The site on the bacterial ribonuclease P protein component poses a mixed chemical problem: leucines and prolines, which offer nonpolar surface, lie among positively charged arginines and exposed backbone groups. A binder, here a nanobody, has to cover the former while accommodating the latter. All structures and outcomes below are computed predictions, untested by experiment.

Target sequence: MAAQARGRRLSTPHFGLTLAPRPVGSPRLGLVVSRRLGKAVRRNRVKRLLREYFRRHRALLPPADIIIVARKGAAALSYGEVQAELNRLLLPRARSGEGEKT

Starting nanobody: QVQLQESGGGLVQAGGSLRLSCAASGNTSNILFIGWYRQAPGKEREFVAGIFDGVPVYADSVKGRFTISRDNAKNTVYLQMNSLKPEDTAVYYCAAFDEGSEPWYWGQGTQVTVSS

Here is the predicted structure of the unmutated complex.
């Protein structure tokens, strides 16, 4: 019997995400970085930034299989930009309302 | 808009139990995840347990000791915490993920203190 690998699909401007719960265990990361995004050096940089994000935030991530597909423009992002986009979907950050100014 | 209200925190001796509640109100029809995070003094907030797309999920550190459950009629999620340890001392936050444009909602937190 074929298992249906169904995950909830979410997106940011530069990343597509598929999230499937793991009832117990640690979060696991999968990456898809298409050759259409550029030469190997640029693709490897995107992978490195995504792996660093995962490493730094692993304790905050729920146990899920997380597949991240890099989208057009992802190779131009800094780490801070990657973090900001992914935090909106992957990490419940504390509301910054305790000091947030407009 | 979703509002989350935690209750059930308190002081308990090591080995004891507590049950936390998180009551959700407002537009709850699109919640993909609802669950618990905790933050101990001087530490970063960390995932504890939750219900993700209908599936109970647990951090390794609480597996076998904590149980997440949901009462859909009351829009309430419960965290049963057994075999508590001093390292479980933290403020526990209920959090919900709604698939909207601003997806995360938080409660104000409830303190759990486990004395040795």
């Amino acid at each position: 019997m074929a298992a249906q690998a169904r995950g909830r699909r979410l997106s940011t401007p530069h990343f597509g995400l598929t999230l499937a719960p793991r009832p117990v265990g640690s979060p696991r990361l999968g990456l898809v970085v298409s050759r259409r995004l550029g030469k190997a050096v640029r693709r490897n940089r995107v992978k490195r930034l995504l792996r660093e994000y995962f490493r730094r935030h692993r304790a905050l991530l729920p146990p899920a299989d997380i597949i991240i597909v890099a989208r057009k423009g992802a190779a131009a992002l800094s780490y801070g930009e990657v973090q900001a986009e992914l935090n909106r979907l992957l990490l419940p950050r504390a509301r910054s309302g305790e000091g947030e100014k407009t | 808009q979703v509002q989350l209200q935690e209750s059930g925190g308190g002081l308990v001796q090591a080995g004891g139990s507590l049950r936390l509640s998180c009551a959700a109100s407002g537009n709850t029809s699109n919640i993909l995840f609802i669950g618990w995070y905790r933050q101990a003094p001087g530490k970063e907030r960390e995932f504890v347990a939750g219900i993700f797309d209908g599936v109970p999920v647990y951090a390794d550190s609480v597996k076998g000791r904590f149980t997440i459950s949901r009462d859909n009629a009351k829009n309430t999620v419960y965290l049963q915490m057994n075999s508590l340890k001093p390292e479980d001392t933290a403020v526990y936050y209920c959090a919900a993920f709604d698939e909207g444009s601003e997806p995360w909602y938080w409660g104000q937190g409830t303190q759990v203190t486990v004395s040795s």

Numbering is sequential along each chain and follows no antibody scheme. Residues belong to the nanobody unless marked as the target's. Each variant is made from, and compared with, the best design so far, called the reference.

Initially, L32 in CDR1, D53 in CDR2 and E99 in CDR3 gather around target R8. F52 covers target L19, P21 and A64, while F97 and W104 reach target L89 and L91, respectively. Framework residues Y37, F47 and W106 extend the interface.

Versus the reference, the D53→I/S101→L variant is predicted to be about as good a binder, and it is not retained. Position 53 gives up a salt bridge to target R8 but still lies against that arginine and adds target P21, possibly an even trade. Position 101 makes no lasting contact as either residue.

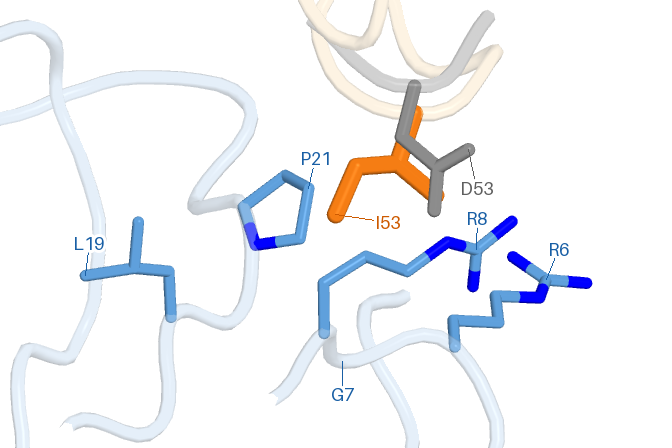
D53→I is shown near target R6, R8 and P21, with the old side chain gray, the new one orange and target residues blue. In every panel, a dashed line is a polar contact in that particular model; the text follows the consensus of the predictions, so the two can differ.

F52→L/D53→L is expected to leave the nanobody binding about as tightly, so the reference stands. L52 keeps target P21 but loses target L19 and A64, and L53 exchanges the salt bridge for contact with target P21. Elsewhere, E102 pairs with target R88, so gains may offset losses.

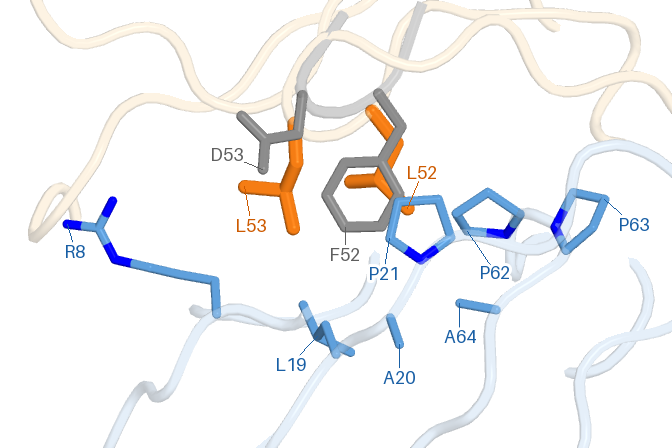
F52→L/D53→L is shown with target R8, L19, P21 and A64.

When D53→G/P56→L is introduced, predicted binding is greatly weakened. Glycine removes the side chain that pairs with target R8, and leucine replaces a proline that only grazes target P23. No reliable bound arrangement emerges; one possibility is that the two mutations make CDR2 too flexible.

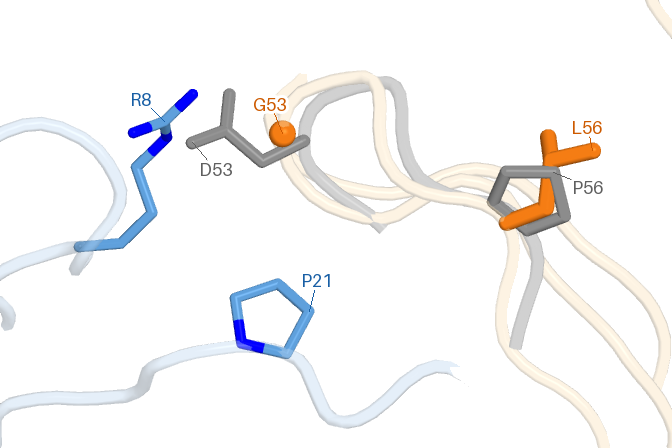
D53→G/P56→L is shown with target R8 and P21.

With S101→L/P103→E, modelled binding improves, and both mutations enter the reference. Neither new CDR3 side chain holds a contact, although the former proline brushes target R88. Neighboring E102 now meets target L89, while D60 loses its hydrogen bond to the backbone of target G25. The benefit may be indirect, through loop shape or added negative charge near a basic surface.

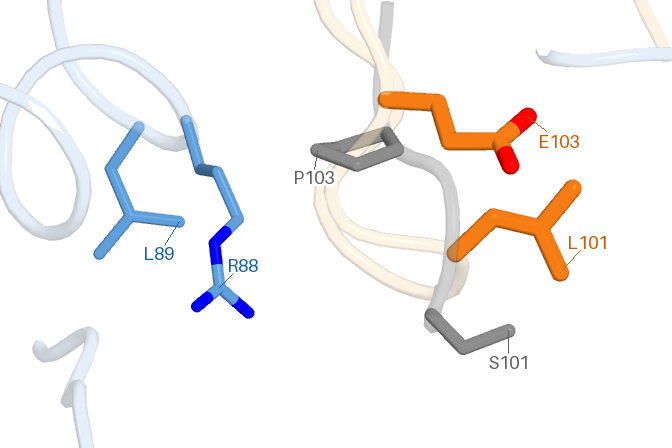
S101→L/P103→E is shown with target R88 and L89.

D53→I/Y58→H, compared with the reference, is predicted to enhance affinity, and both are carried forward. I53 replaces the salt bridge with contacts to target R6, R8 and P21, as suits a side chain able to lie along arginine's methylene groups. H58 touches the target only lightly here, without the backbone hydrogen bond of Y58 to target P23. F52 gains target P62, and W104 gains a hydrogen bond to the backbone of target L91. Neither mutation can be credited alone, especially as the earlier pair containing D53→I is neutral.

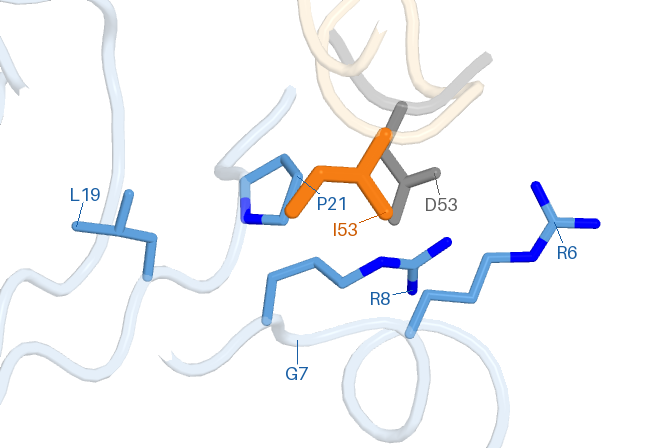
D53→I is shown with target R6, G7, R8, L19 and P21.

Swapped into the reference, F52→N/V57→I severely impairs predicted binding. The complex is too uncertain for new contacts to be assigned. In the reference, V57 rests on target P63 and F52 covers target L19, P21, P62 and A64, a nonpolar patch that a small polar amide probably suits poorly.

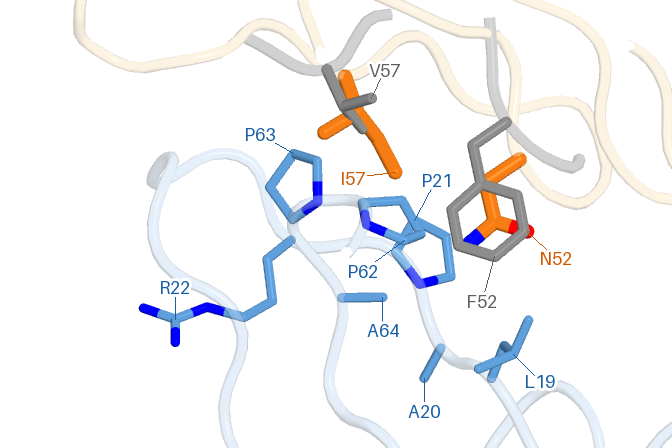
F52→N/V57→I is shown with target L19, P21, P62, P63 and A64.

Versus the reference, the F52→I/P56→N variant is predicted to be the weaker binder. I52 keeps target P21 and P62 but loses target L19 and A64, suggesting that it lacks the ring's reach. N56, like the proline, merely skims target P23. W104 also loses contact with target L90 and its hydrogen bond to target L91.

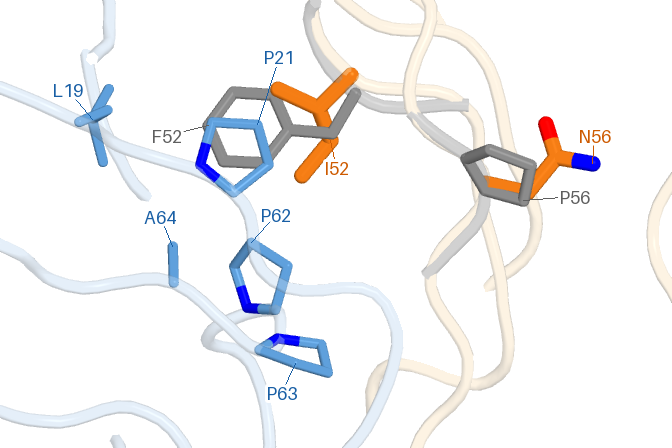
F52→I/P56→N is shown with target L19, P21, P62 and A64.

W104→I is expected to leave the nanobody binding far less tightly. Tryptophan lies along target L90, L91 and P92 and hydrogen-bonds to the backbone there. Isoleucine shifts to target L91, P92 and R93 and has no side-chain donor. F97 and E102 also lose target L89, which L101 picks up, so the indole may help seat the whole loop.

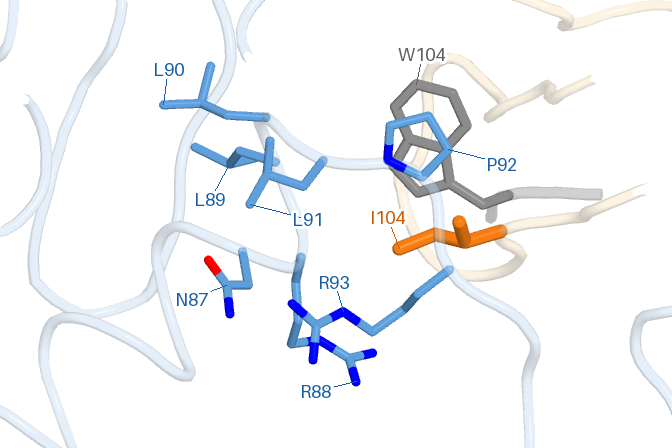
W104→I is shown with target residues N87 through R93.

When G100→R is introduced, predicted binding is improved, and this variant becomes the reference. Neither residue has a persistent target contact, and W104 loses its contact with target L90, so the contacts do not explain the gain. Replacing glycine might restrain CDR3.

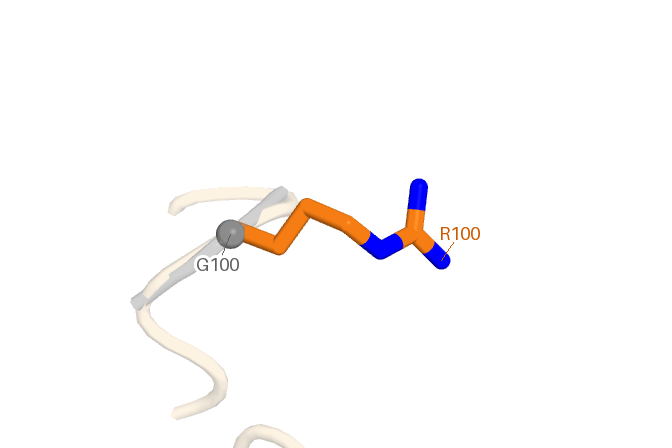
G100→R is shown with no target residue close enough to draw.

With V57→M/F97→Q, modelled binding weakens sharply, and the nanobody cannot be placed with confidence. Methionine lengthens the side chain next to target P63, while glutamine puts a polar group where a phenyl ring meets target L89. Either could spoil a nonpolar fit.

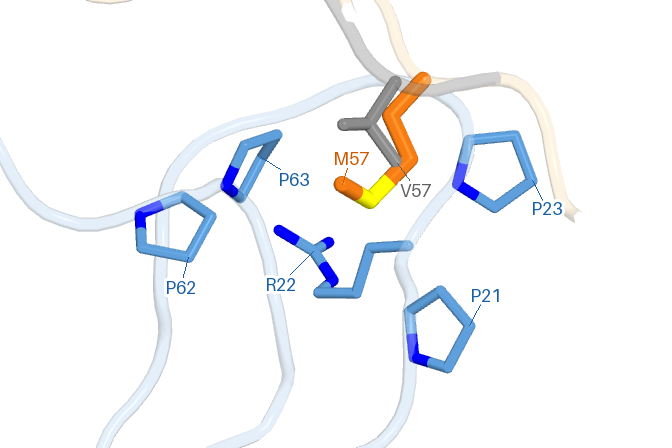
V57→M is shown with target P21, P23, P62 and P63.

P56→S/F97→W is predicted to reduce affinity greatly. W97 keeps target L89 and adds target L10, S56 stays at the fringe of target P23, and further contacts appear, including a hydrogen bond from Y37 to the backbone of target L60. These gains do not account for the result, which may reflect strain from the larger ring or loss of proline's rigidity.

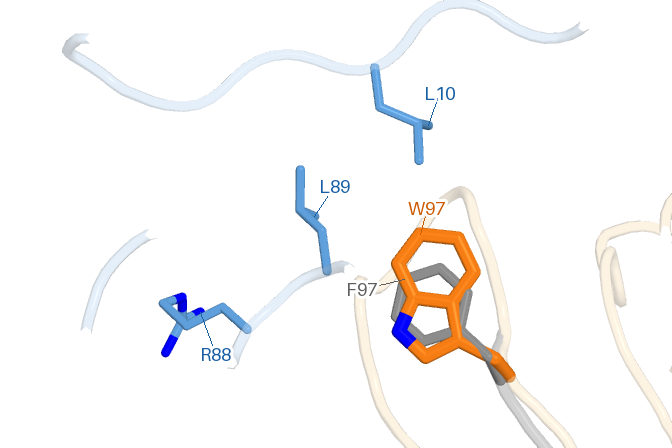
F97→W is shown with target L10, R88 and L89.

Swapped into the reference, I53→D/V57→N strongly impairs computed binding. D53 restores the salt bridge to target R8 but gives up target G7 and P21. N57 stays on target P63 and adds hydrogen bonds to the backbone of target R22 and G25, while F47 loses target L60 and P62. The new polar bonds may not repay the lost nonpolar contact and the cost of shedding water.

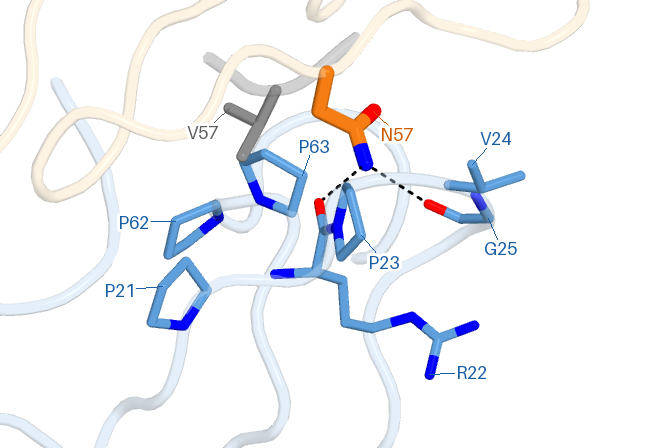
V57→N is shown with target R22, G25 and P63.

Versus the reference, the F52→W variant is predicted to be a much weaker binder. The indole retains target L19 and P21 but loses target P62 and A64, and new contacts at Y37 and I53 do not compensate. This single mutation suggests that the patch selects for shape as well as nonpolar character.

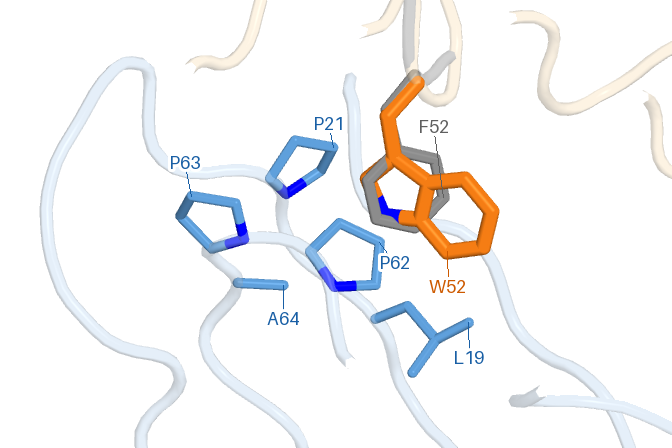
F52→W is shown with target L19, P21, P62 and A64.

L101→I/E102→D is expected to leave the nanobody binding less tightly. In the reference, E102 touches target L89 and forms a salt bridge with target R88. Aspartate, one methylene shorter, keeps only the former. I101 gains just a glancing contact with target R88, so the lost bridge is a plausible cause, though it is not isolated.

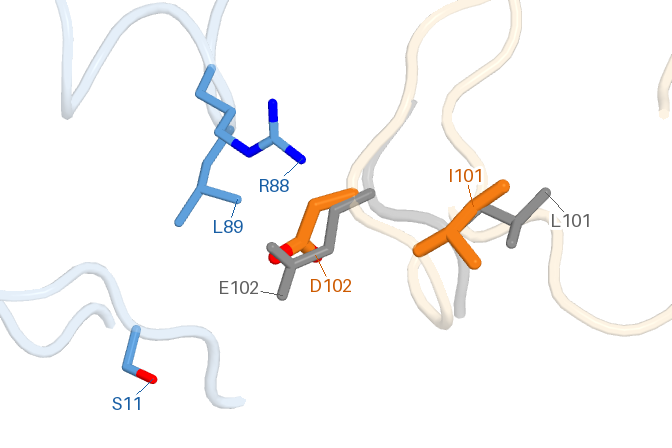
L101→I/E102→D is shown with target S11, R88 and L89.

When V55→A/E99→M is introduced, predicted binding is weakened. A55 still meets target P21 with a smaller side chain, whereas uncharged M99 loses the salt bridge to target R8 and finds no stable partner. F47 also loses target L60, although Y37 and V57 gain contacts. The missing charge pair may contribute to the decline.

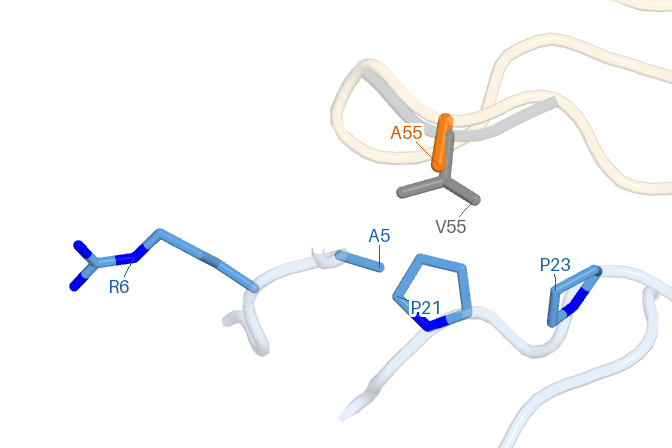
V55→A is shown with target R6, P21 and P23.

With L32→Y, modelled binding weakens greatly. Leucine lies against target R8, whereas tyrosine meets target L10 instead, and F47 loses target L60. The longer, rigid ring probably fits poorly in the space beside the arginine.

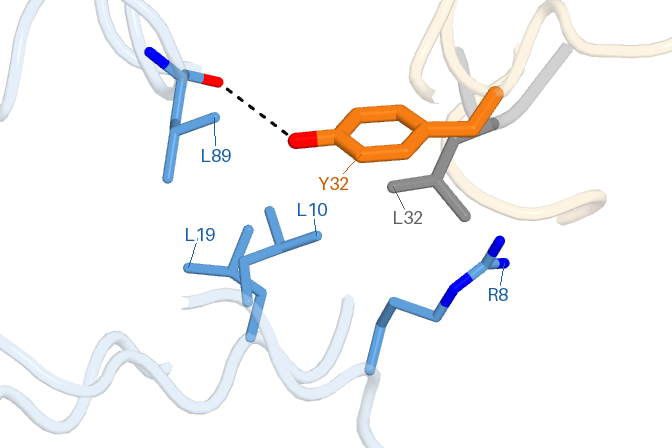
L32→Y is shown with target R8, L10, L19 and L89.

L32→F/F52→Y, compared with the reference, is predicted to reduce affinity steeply. F32 keeps target R8 and adds target L10 and L19, while Y52 loses target L19 but holds the rest of its patch. Crowding between the rings or a hydroxyl in nonpolar surroundings could be responsible, and the variant does not separate them.

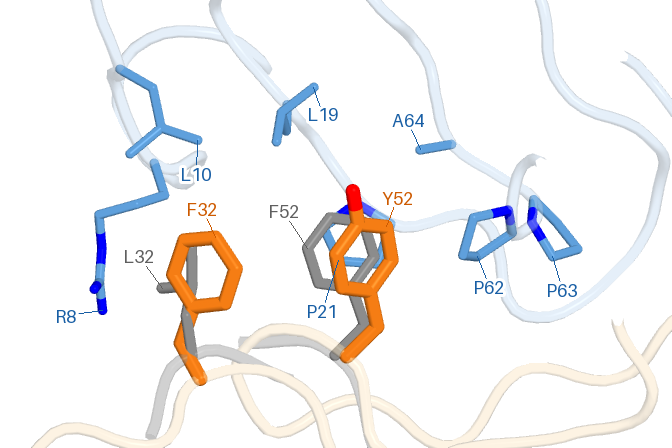
L32→F/F52→Y is shown with target R8, L10, L19, P21 and P62.

Swapped into the reference, I53→Q/L101→E impairs predicted binding. Q53 retains target R8 and P21 but loses target G7, and position 101 remains without a regular partner. W104 loses its hydrogen bond to target L91. A polar amide may cover the proline less favorably than isoleucine, although an indirect effect on CDR3 is also possible.

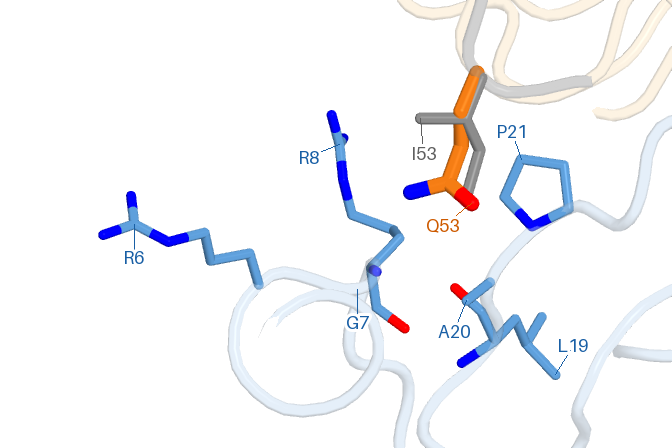
I53→Q is shown with target G7, R8 and P21.

Versus the reference, the E99→D variant is predicted to be a far weaker binder. The salt bridge to target R8 survives, but W106 no longer rests against target R93. These contacts hardly explain so large a loss; the shorter acid may keep its bridge only by pulling CDR3 out of position.

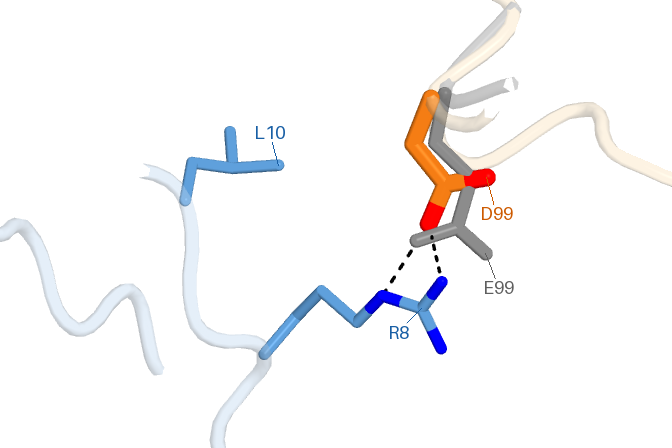
E99→D is shown with target R8 and L10.

The best design overall carries D53→I/Y58→H/G100→R/S101→L/P103→E and is predicted to bind far better than the starting nanobody, with a confidently modelled interface.

Final nanobody: QVQLQESGGGLVQAGGSLRLSCAASGNTSNILFIGWYRQAPGKEREFVAGIFIGVPVHADSVKGRFTISRDNAKNTVYLQMNSLKPEDTAVYYCAAFDERLEEWYWGQGTQVTVSS

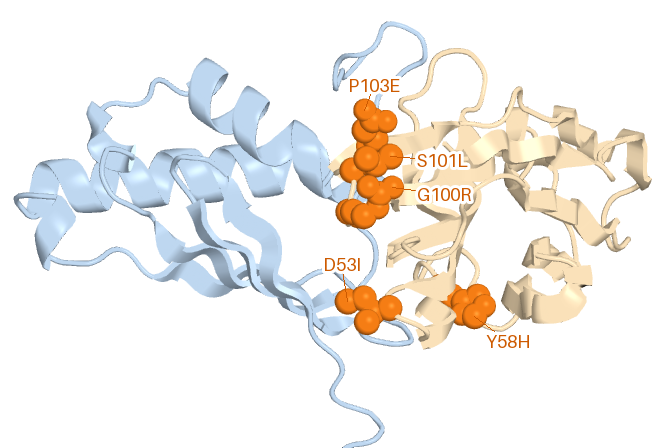
The final complex is shown with the target pale blue, the nanobody pale orange and side chains that differ from the start as orange spheres.

For this target, the predictions favor closely fitted nonpolar side chains flanked by long acidic ones. Phenylalanine at 52 suits the patch of target L19, P21, P62 and A64, with leucine tolerated in one paired variant. Tryptophan at 104 supplies both surface and a hydrogen bond at target L91. Around target R8, the preferred arrangement is leucine at 32, glutamate at 99 and, on evidence from paired mutations, isoleucine at 53. Paired variants also support keeping V57 against target P63, F97 against target L89 and E102 within reach of target R88. Framework aromatics Y37, F47 and W106 complete the interface, although no mutation tests them, and R100, L101 and E103 accompany improvements without steady contacts of their own.

The predictions disfavor tyrosine at 32, tryptophan at 52, aspartate at 99 and isoleucine at 104. Less directly, they argue against polar residues at 52, 53, 57 or 97, a larger ring at 97 and replacing P56. Additional contacts alone are a poor guide here, since several variants gain them while losing predicted affinity.